Nanobody replacements against NHP2-like protein 1

The target, NHP2-like protein 1: MTEADVNPKAYPLADAHLTKKLLDLVQQSCNYKQLRKGANEATKTLNRGISEFIVMAADAEPLEIILHLPLLCEDKNVPYVFVRSKQALGRACGASRPVIACSVTIKEGSQLKQQIQSIQQSIERLLV

The starting nanobody binder, numbered sequentially along its chain: QLQLVESGGGLVQAGGSLRLSCTASGSYDVMGWFRQGPGKEREFVAVIVWDGGITYYVDSVKGRFTISRDNAKNTLYLQMNSLKSEDTAVYYCAAVEFGYPPRHYWGKGTRVTVSS

Predicted starting complex, target first:
Amino acid sequence: MTEADVNPKAYPLADAHLTKKLLDLVQQSCNYKQLRKGANEATKTLNRGISEFIVMAADAEPLEIILHLPLLCEDKNVPYVFVRSKQALGRACGASRPVIACSVTIKEGSQLKQQIQSIQQSIERLLV
Amino acid sequence: QLQLVESGGGLVQAGGSLRLSCTASGSYDVMGWFRQGPGKEREFVAVIVWDGGITYYVDSVKGRFTISRDNAKNTLYLQMNSLKSEDTAVYYCAAVEFGYPPRHYWGKGTRVTVSS
């Protein structure tokens, strides 16, 4: 999938460098039990106010099935970003199937705190 | 500016029904309902993808609330059945106008009070 093939509604889209950092952090978040996978689970974490940031897949078919998440994230002031591949996101989540959305959750005393803050700042810079 | 105008809020007894409306002045790809109860943060309730009619609901309203649209009237609806006291809230219509960056719009809200 090329840049020209990415659905423009998948905004903001992470570049290759940020995508690598995002997927690595998602995998670590899964290992530390700070990850909820799936659009329904991501929605629940946002409603409960326990989400650090949201990652979505730009090749979800149809993409519109996850487009309530940007709206909810804006309401909750939670950073959100798309990566290109639901298969890559699924692998990072430790899933055998593709994942179209996931939520990295708040955990007191998390070993990942600095990495999460760095990612949040990187996502926020995309929104200029 | 874009306007979203909600109506249909009111006082209703538990177990009753109420239908909210939201009239939009423009076209959107995604519209939805959020609510803010007393002393709580605003929460997602339901969303509809305008083309195709794909819907999502928060678990607490599934089976009781139905989101729908009328393209001719450019109007979003929320049918609320089997109302409970915890459904008491100000209900907000929201819409997404996609672009780069996307724009998000909110109505002023309509109050729903569910009494025992």

All structures and binding changes here are computational predictions, not measurements.

With p.Tyr100Ile + p.Pro101Leu, does the binder become less sticky toward the target?

Prediction: Yes, far less sticky. Both original residues rest against target Tyr11, whereas the mutant cannot be placed on the target with confidence. Their rings may suit that aromatic surface or hold the loop in shape, but neither replacement can be blamed alone. The starting sequence remains the working design.

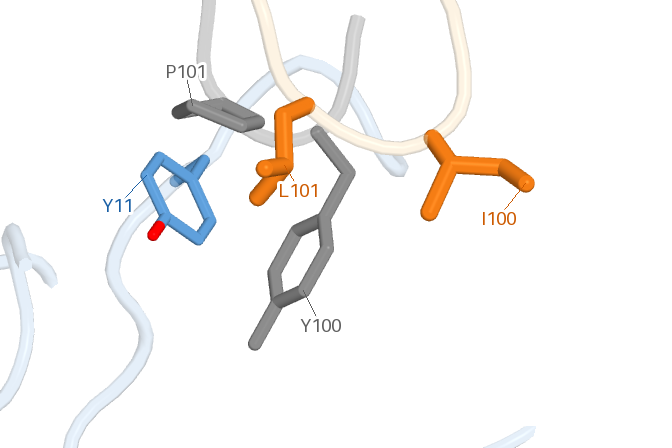
Replacements p.Tyr100Ile + p.Pro101Leu beside target Tyr11, with old side chains gray, new ones orange and target residues blue. Dashes in these pictures mark polar contacts in a single prediction; the text goes by what most predictions agree on, which may be fewer bonds.

How does p.Asp51Ala + p.Tyr100Arg change affinity for the target?

Prediction: It probably raises it greatly. Binder Asp51 has no stable contact, while Ala51 grazes target Glu64. Arg100 lies against target Tyr11, as the tyrosine does. Elsewhere, binder Val49 gains target Leu67, and binder Phe34 loses target Leu72. Removing a negative charge near Glu64 may ease repulsion, though the two effects cannot be separated. Both replacements enter the working design.

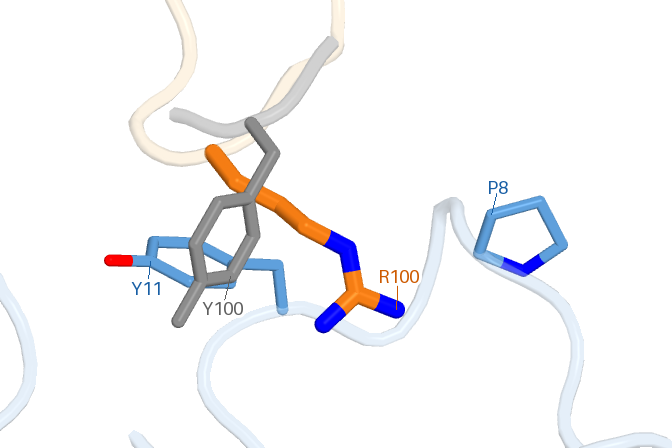
Replacement p.Tyr100Arg with target Pro8 and Tyr11.

How is binding affected by p.Asp29Glu + p.Pro102Gln?

Prediction: Negatively. Binder position 29 keeps its salt bridge to target Lys9, but the longer glutamate also brings its charge near target Glu64, which may repel it. Gln102 retains the proline's contact with target Tyr11 but lacks its rigid ring. Binder Ala51 settles against Glu64, while binder Val49 loses target Leu67. Neither replacement is kept.

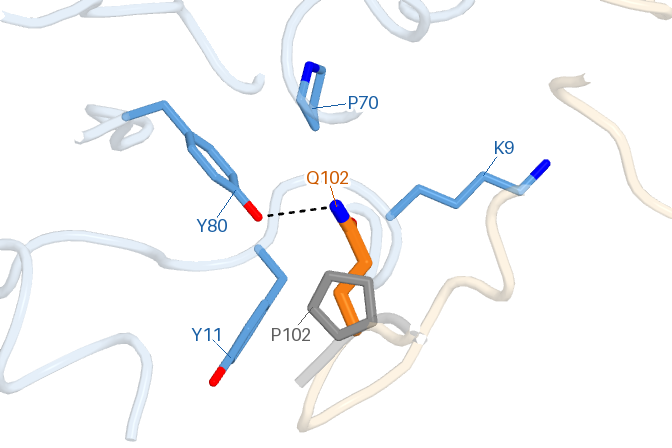
Replacement p.Pro102Gln with target Lys9, Tyr11, Pro70 and Tyr80.

Would the binder bind better or worse after p.Arg100Met?

Prediction: Neither, it should be similar. Methionine preserves the arginine's contact with target Tyr11 and also reaches target Pro8. This suggests that a long, flexible side chain serves here with or without a positive charge. The working design retains Arg100.

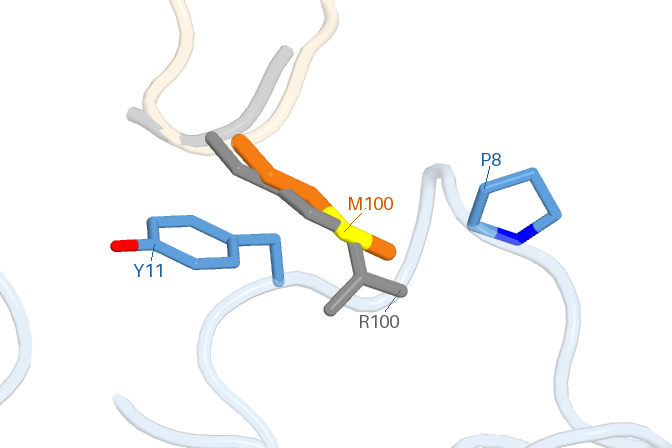
Replacement p.Arg100Met with target Pro8 and Tyr11.

Does p.Phe98Pro + p.Arg100Ile weaken or strengthen binding to the target?

Prediction: It weakens it. Binder Phe98 lies against target Lys9 and Leu67, whereas proline finds no lasting partner. Position 100 trades target Tyr11 for Pro8. Farther away, binder Phe44 loses packing against target Asn47 and Leu72, and binder Asp29 approaches the like-charged target Glu64. Lost nonpolar contact is a plausible cause, and the mutant is dropped.

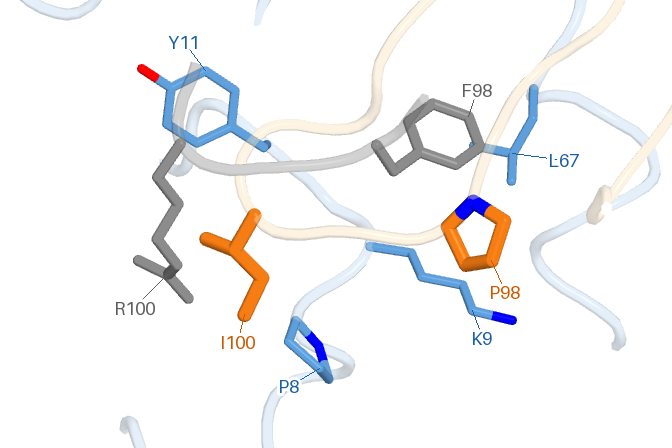
Replacements p.Phe98Pro + p.Arg100Ile with target Pro8, Lys9, Tyr11 and Leu67.

Will the target be bound less tightly after p.Phe98Tyr + p.Pro102Met?

Prediction: Yes, much less tightly. Binder Tyr98 keeps the phenylalanine's partners, adds target Pro70 and hydrogen-bonds to the backbone of target Leu67. However, position 102 leaves target Tyr11 for Pro70 and Glu74, and binder Pro101 loses Tyr11 too. Losing the prolines' hold may outweigh the gains, although the new hydroxyl could carry its own cost. The working design is unchanged.

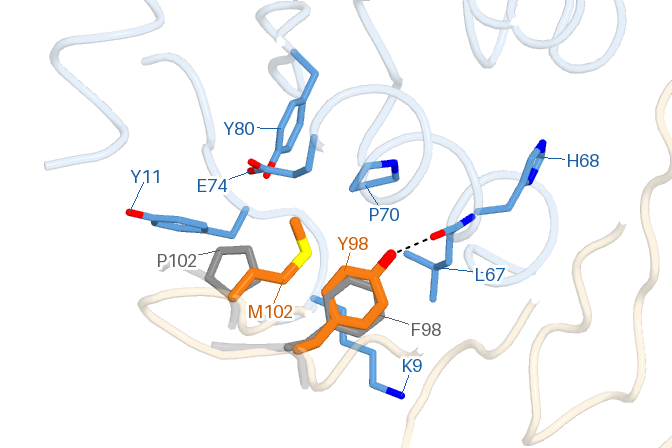
Replacements p.Phe98Tyr + p.Pro102Met with target residues including Lys9, Tyr11, Leu67, Pro70 and Glu74.

With p.Pro101Asn, does the binder become less sticky?

Prediction: Yes, far less sticky. The proline sits against target Tyr11, while asparagine only brushes target Val128. A new backbone hydrogen bond from binder Arg100 to Tyr11 does not make up the difference. This lone replacement points to Pro101 as important, probably for both its nonpolar ring and its restraint on the loop. Pro101 stays.

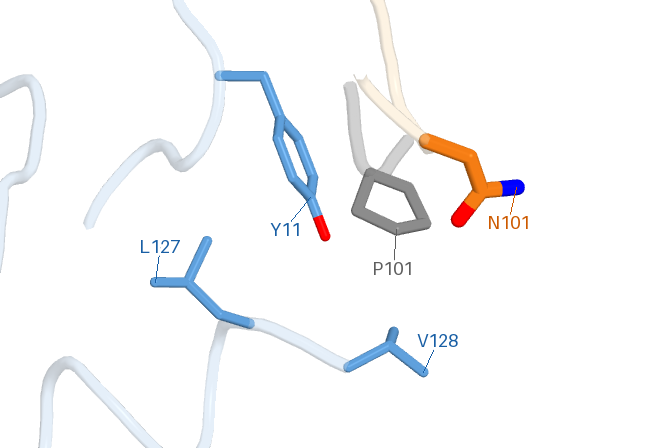
Replacement p.Pro101Asn with target Tyr11, Leu127 and Val128.

How does p.Val30Thr + p.His104Lys change affinity?

Prediction: It probably lowers it sharply. Binder Val30 leans on target Leu67; threonine instead hydrogen-bonds to that residue's backbone and touches target Leu71. Lys104 keeps the histidine's contact with target Glu74, adding a salt bridge and a hydrogen bond to its backbone. These gains do not explain the result, though polar groups may pay more for shedding water than they recover. Both replacements are discarded.

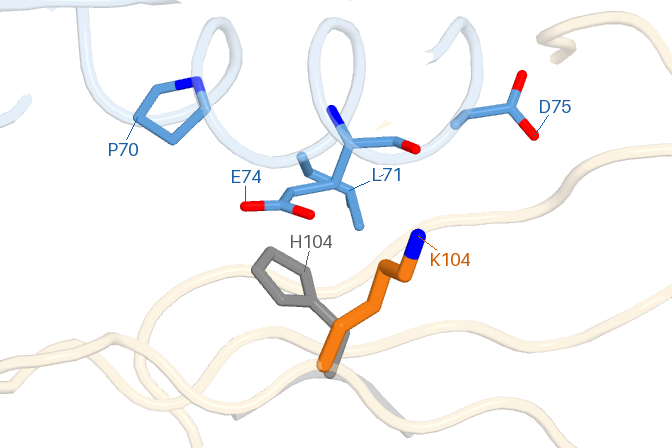
Replacement p.His104Lys with target Pro70, Leu71, Glu74 and Asp75.

How is binding affected by p.Trp50Val + p.Gly99Thr?

Prediction: Positively. Binder position 50 has no consistent target contact before or after, and Thr99 gives up the glycine's faint touch on target Tyr11. Nearby, binder Phe98 gains target Pro70, and binder Arg100 hydrogen-bonds to the backbone of target Pro8. The benefit therefore seems indirect, perhaps through loop shape. The pair is carried forward together.

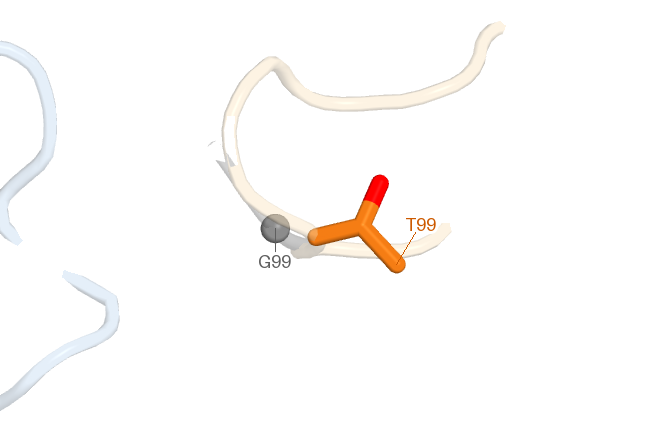
Replacement p.Gly99Thr, with no target residue near enough to draw.

Would the binder bind better or worse after p.Phe98Gly + p.Arg100Tyr?

Prediction: Worse, apparently. Binder Phe98 spans target Lys9, Leu67 and Pro70, but glycine scarcely reaches Lys9. Tyr100 touches target Pro8, without the arginine's hydrogen bond or its contact with target Tyr11. As in the Pro98 mutant, binder Asp29 nears target Glu64, hinting that the binder shifts when position 98 loses bulk. Neither replacement is adopted.

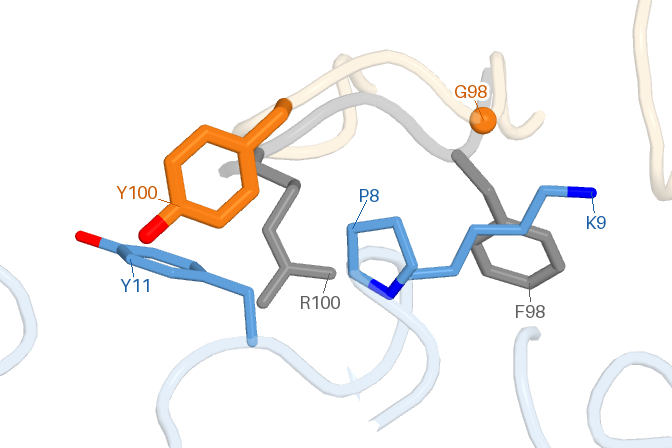
Replacements p.Phe98Gly + p.Arg100Tyr with target Pro8, Lys9 and Tyr11, the old binder overlaid on the new pose.

Does p.Val30Ser + p.Ile54Leu weaken or strengthen binding?

Prediction: It weakens it greatly. Serine keeps only a trace of the valine's contact with target Leu67. Binder Ile54 meets target Glu64 and Ile65, while leucine meets only Ile65. Binder Val49 also loses target Leu67 and His68, so the fit along this helix appears to loosen. The working design stays as it is.

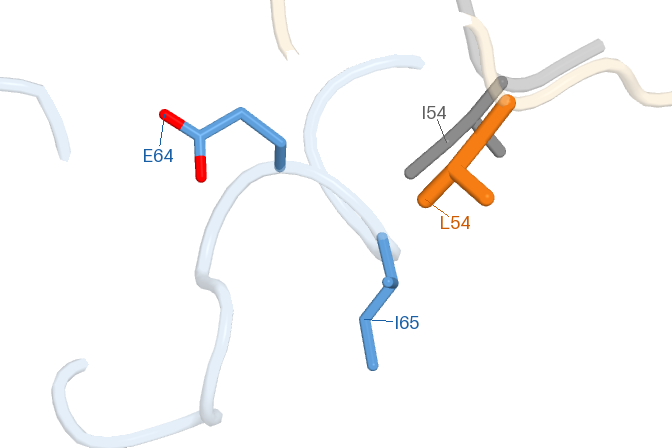
Replacement p.Ile54Leu with target Glu64 and Ile65.

Will the target be bound less tightly after p.Val49Ile + p.Val96Leu?

Prediction: No, about equally tightly. Ile49 covers target Glu64, Leu67 and His68 just as valine does, and Leu96 adds target Pro70 to the existing Leu71 contact. Meanwhile, binder Val30 moves from Leu67 to Leu71, and binder Asp29 loses its salt bridge to target Lys9. Gains and losses may cancel, and the working design keeps Val49 and Val96.

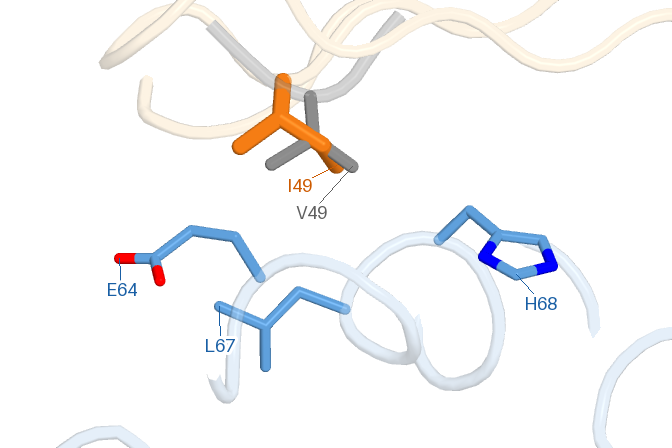
Replacement p.Val49Ile with target Glu64, Leu67 and His68.

With p.His104Phe, does the binder become less sticky?

Prediction: No, it becomes stickier. Histidine contacts only target Glu74, while phenylalanine also lies across target Pro70 and Leu71. Its larger, nonpolar ring probably suits this hydrophobic stretch of helix better. Phe104 joins the working design.

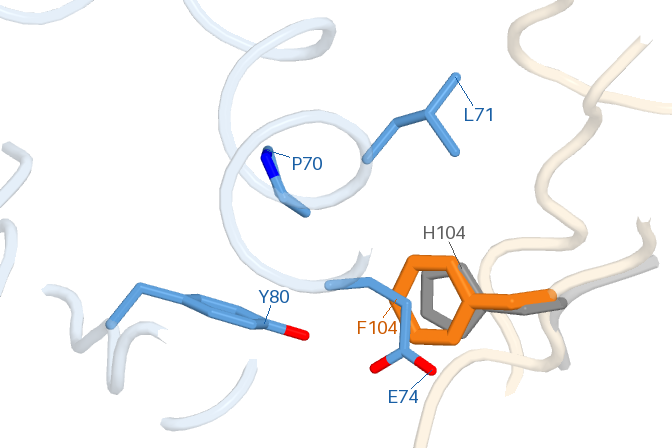
Replacement p.His104Phe with target Pro70, Leu71, Glu74 and Tyr80.

How does p.Phe104Arg change affinity?

Prediction: It probably lowers it a great deal. Arginine forms a salt bridge with target Glu74 but abandons the ring's contacts with target Pro70 and Leu71, and binder Ala94 loses Leu71 as well. Together with the Lys104 mutant, this suggests that covering the nonpolar patch matters more than pairing with the neighboring charge. Phe104 stays.

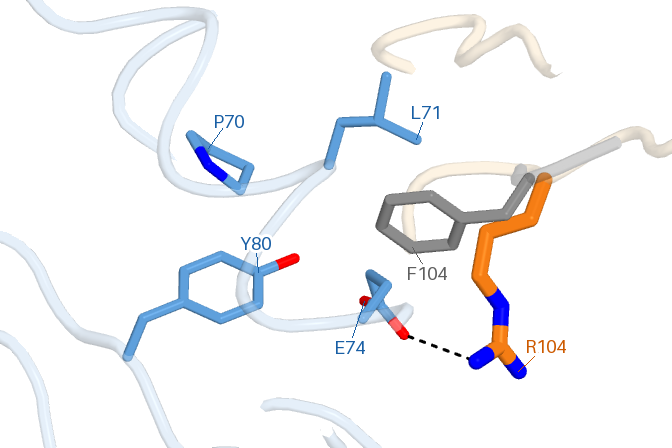
Replacement p.Phe104Arg with target Pro70, Leu71, Glu74 and Tyr80.

How is binding affected by p.Phe98Leu?

Prediction: It isn't, really. Leucine reaches target Lys9, Leu67 and Pro70 just as phenylalanine does, although binder Val96 loses target Leu71. Hydrophobic bulk seems sufficient here, even without an aromatic ring. The working design retains Phe98.

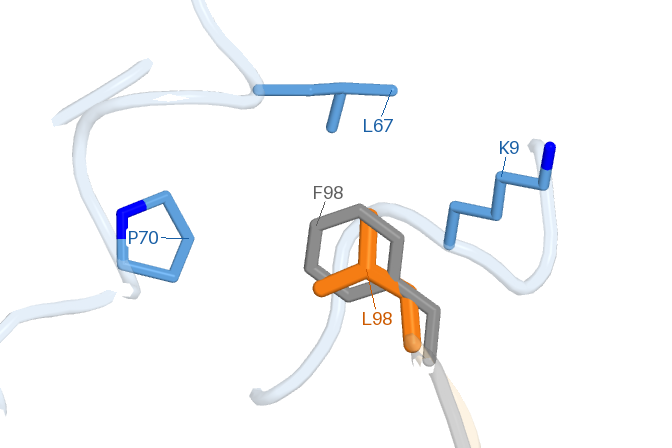
Replacement p.Phe98Leu with target Lys9, Leu67 and Pro70.

The best design overall carries p.Trp50Val + p.Asp51Ala + p.Gly99Thr + p.Tyr100Arg + p.His104Phe. It is predicted to bind far better than the starting nanobody, with a confidently modelled interface.

Its sequence: QLQLVESGGGLVQAGGSLRLSCTASGSYDVMGWFRQGPGKEREFVAVIVVAGGITYYVDSVKGRFTISRDNAKNTLYLQMNSLKSEDTAVYYCAAVEFTRPPRFYWGKGTRVTVSS

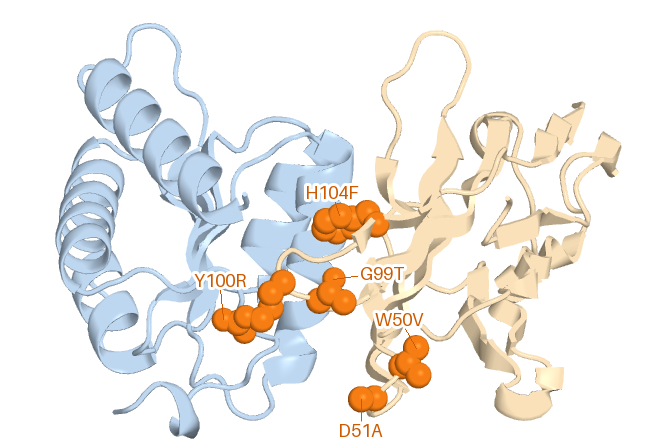
The whole final complex, with the target pale blue, the binder pale orange and side chains that differ from the start as orange spheres.

What does this target want from a binder?

The predictions favor nonpolar cover over the target's helical surface from Glu64 to Glu74: phenylalanine at binder position 104, phenylalanine or leucine at 98, and branched hydrophobic side chains at 49 and 96, with Val30 and Ile54 retained. At target Tyr11, they favor binder Pro101 and probably Pro102, with arginine or methionine at 100. Binder Ala51 is favored in company with Arg100, and Val50 with Thr99.

Around this core, binder Asp29, Glu41 and Arg42 form modelled salt bridges with target Lys9, Lys76 and Asp75, respectively, and binder Phe34, Phe44, Tyr56 and Trp106 supply aromatic contacts. Of these, only position 29 is varied.

The predictions argue against replacing the prolines at 101 and 102 or trading the ring at 104 for a positive charge. Less certainly, since the evidence comes from paired replacements, they also disfavor a small side chain at 98, a polar one at 30, and negative charge near target Glu64.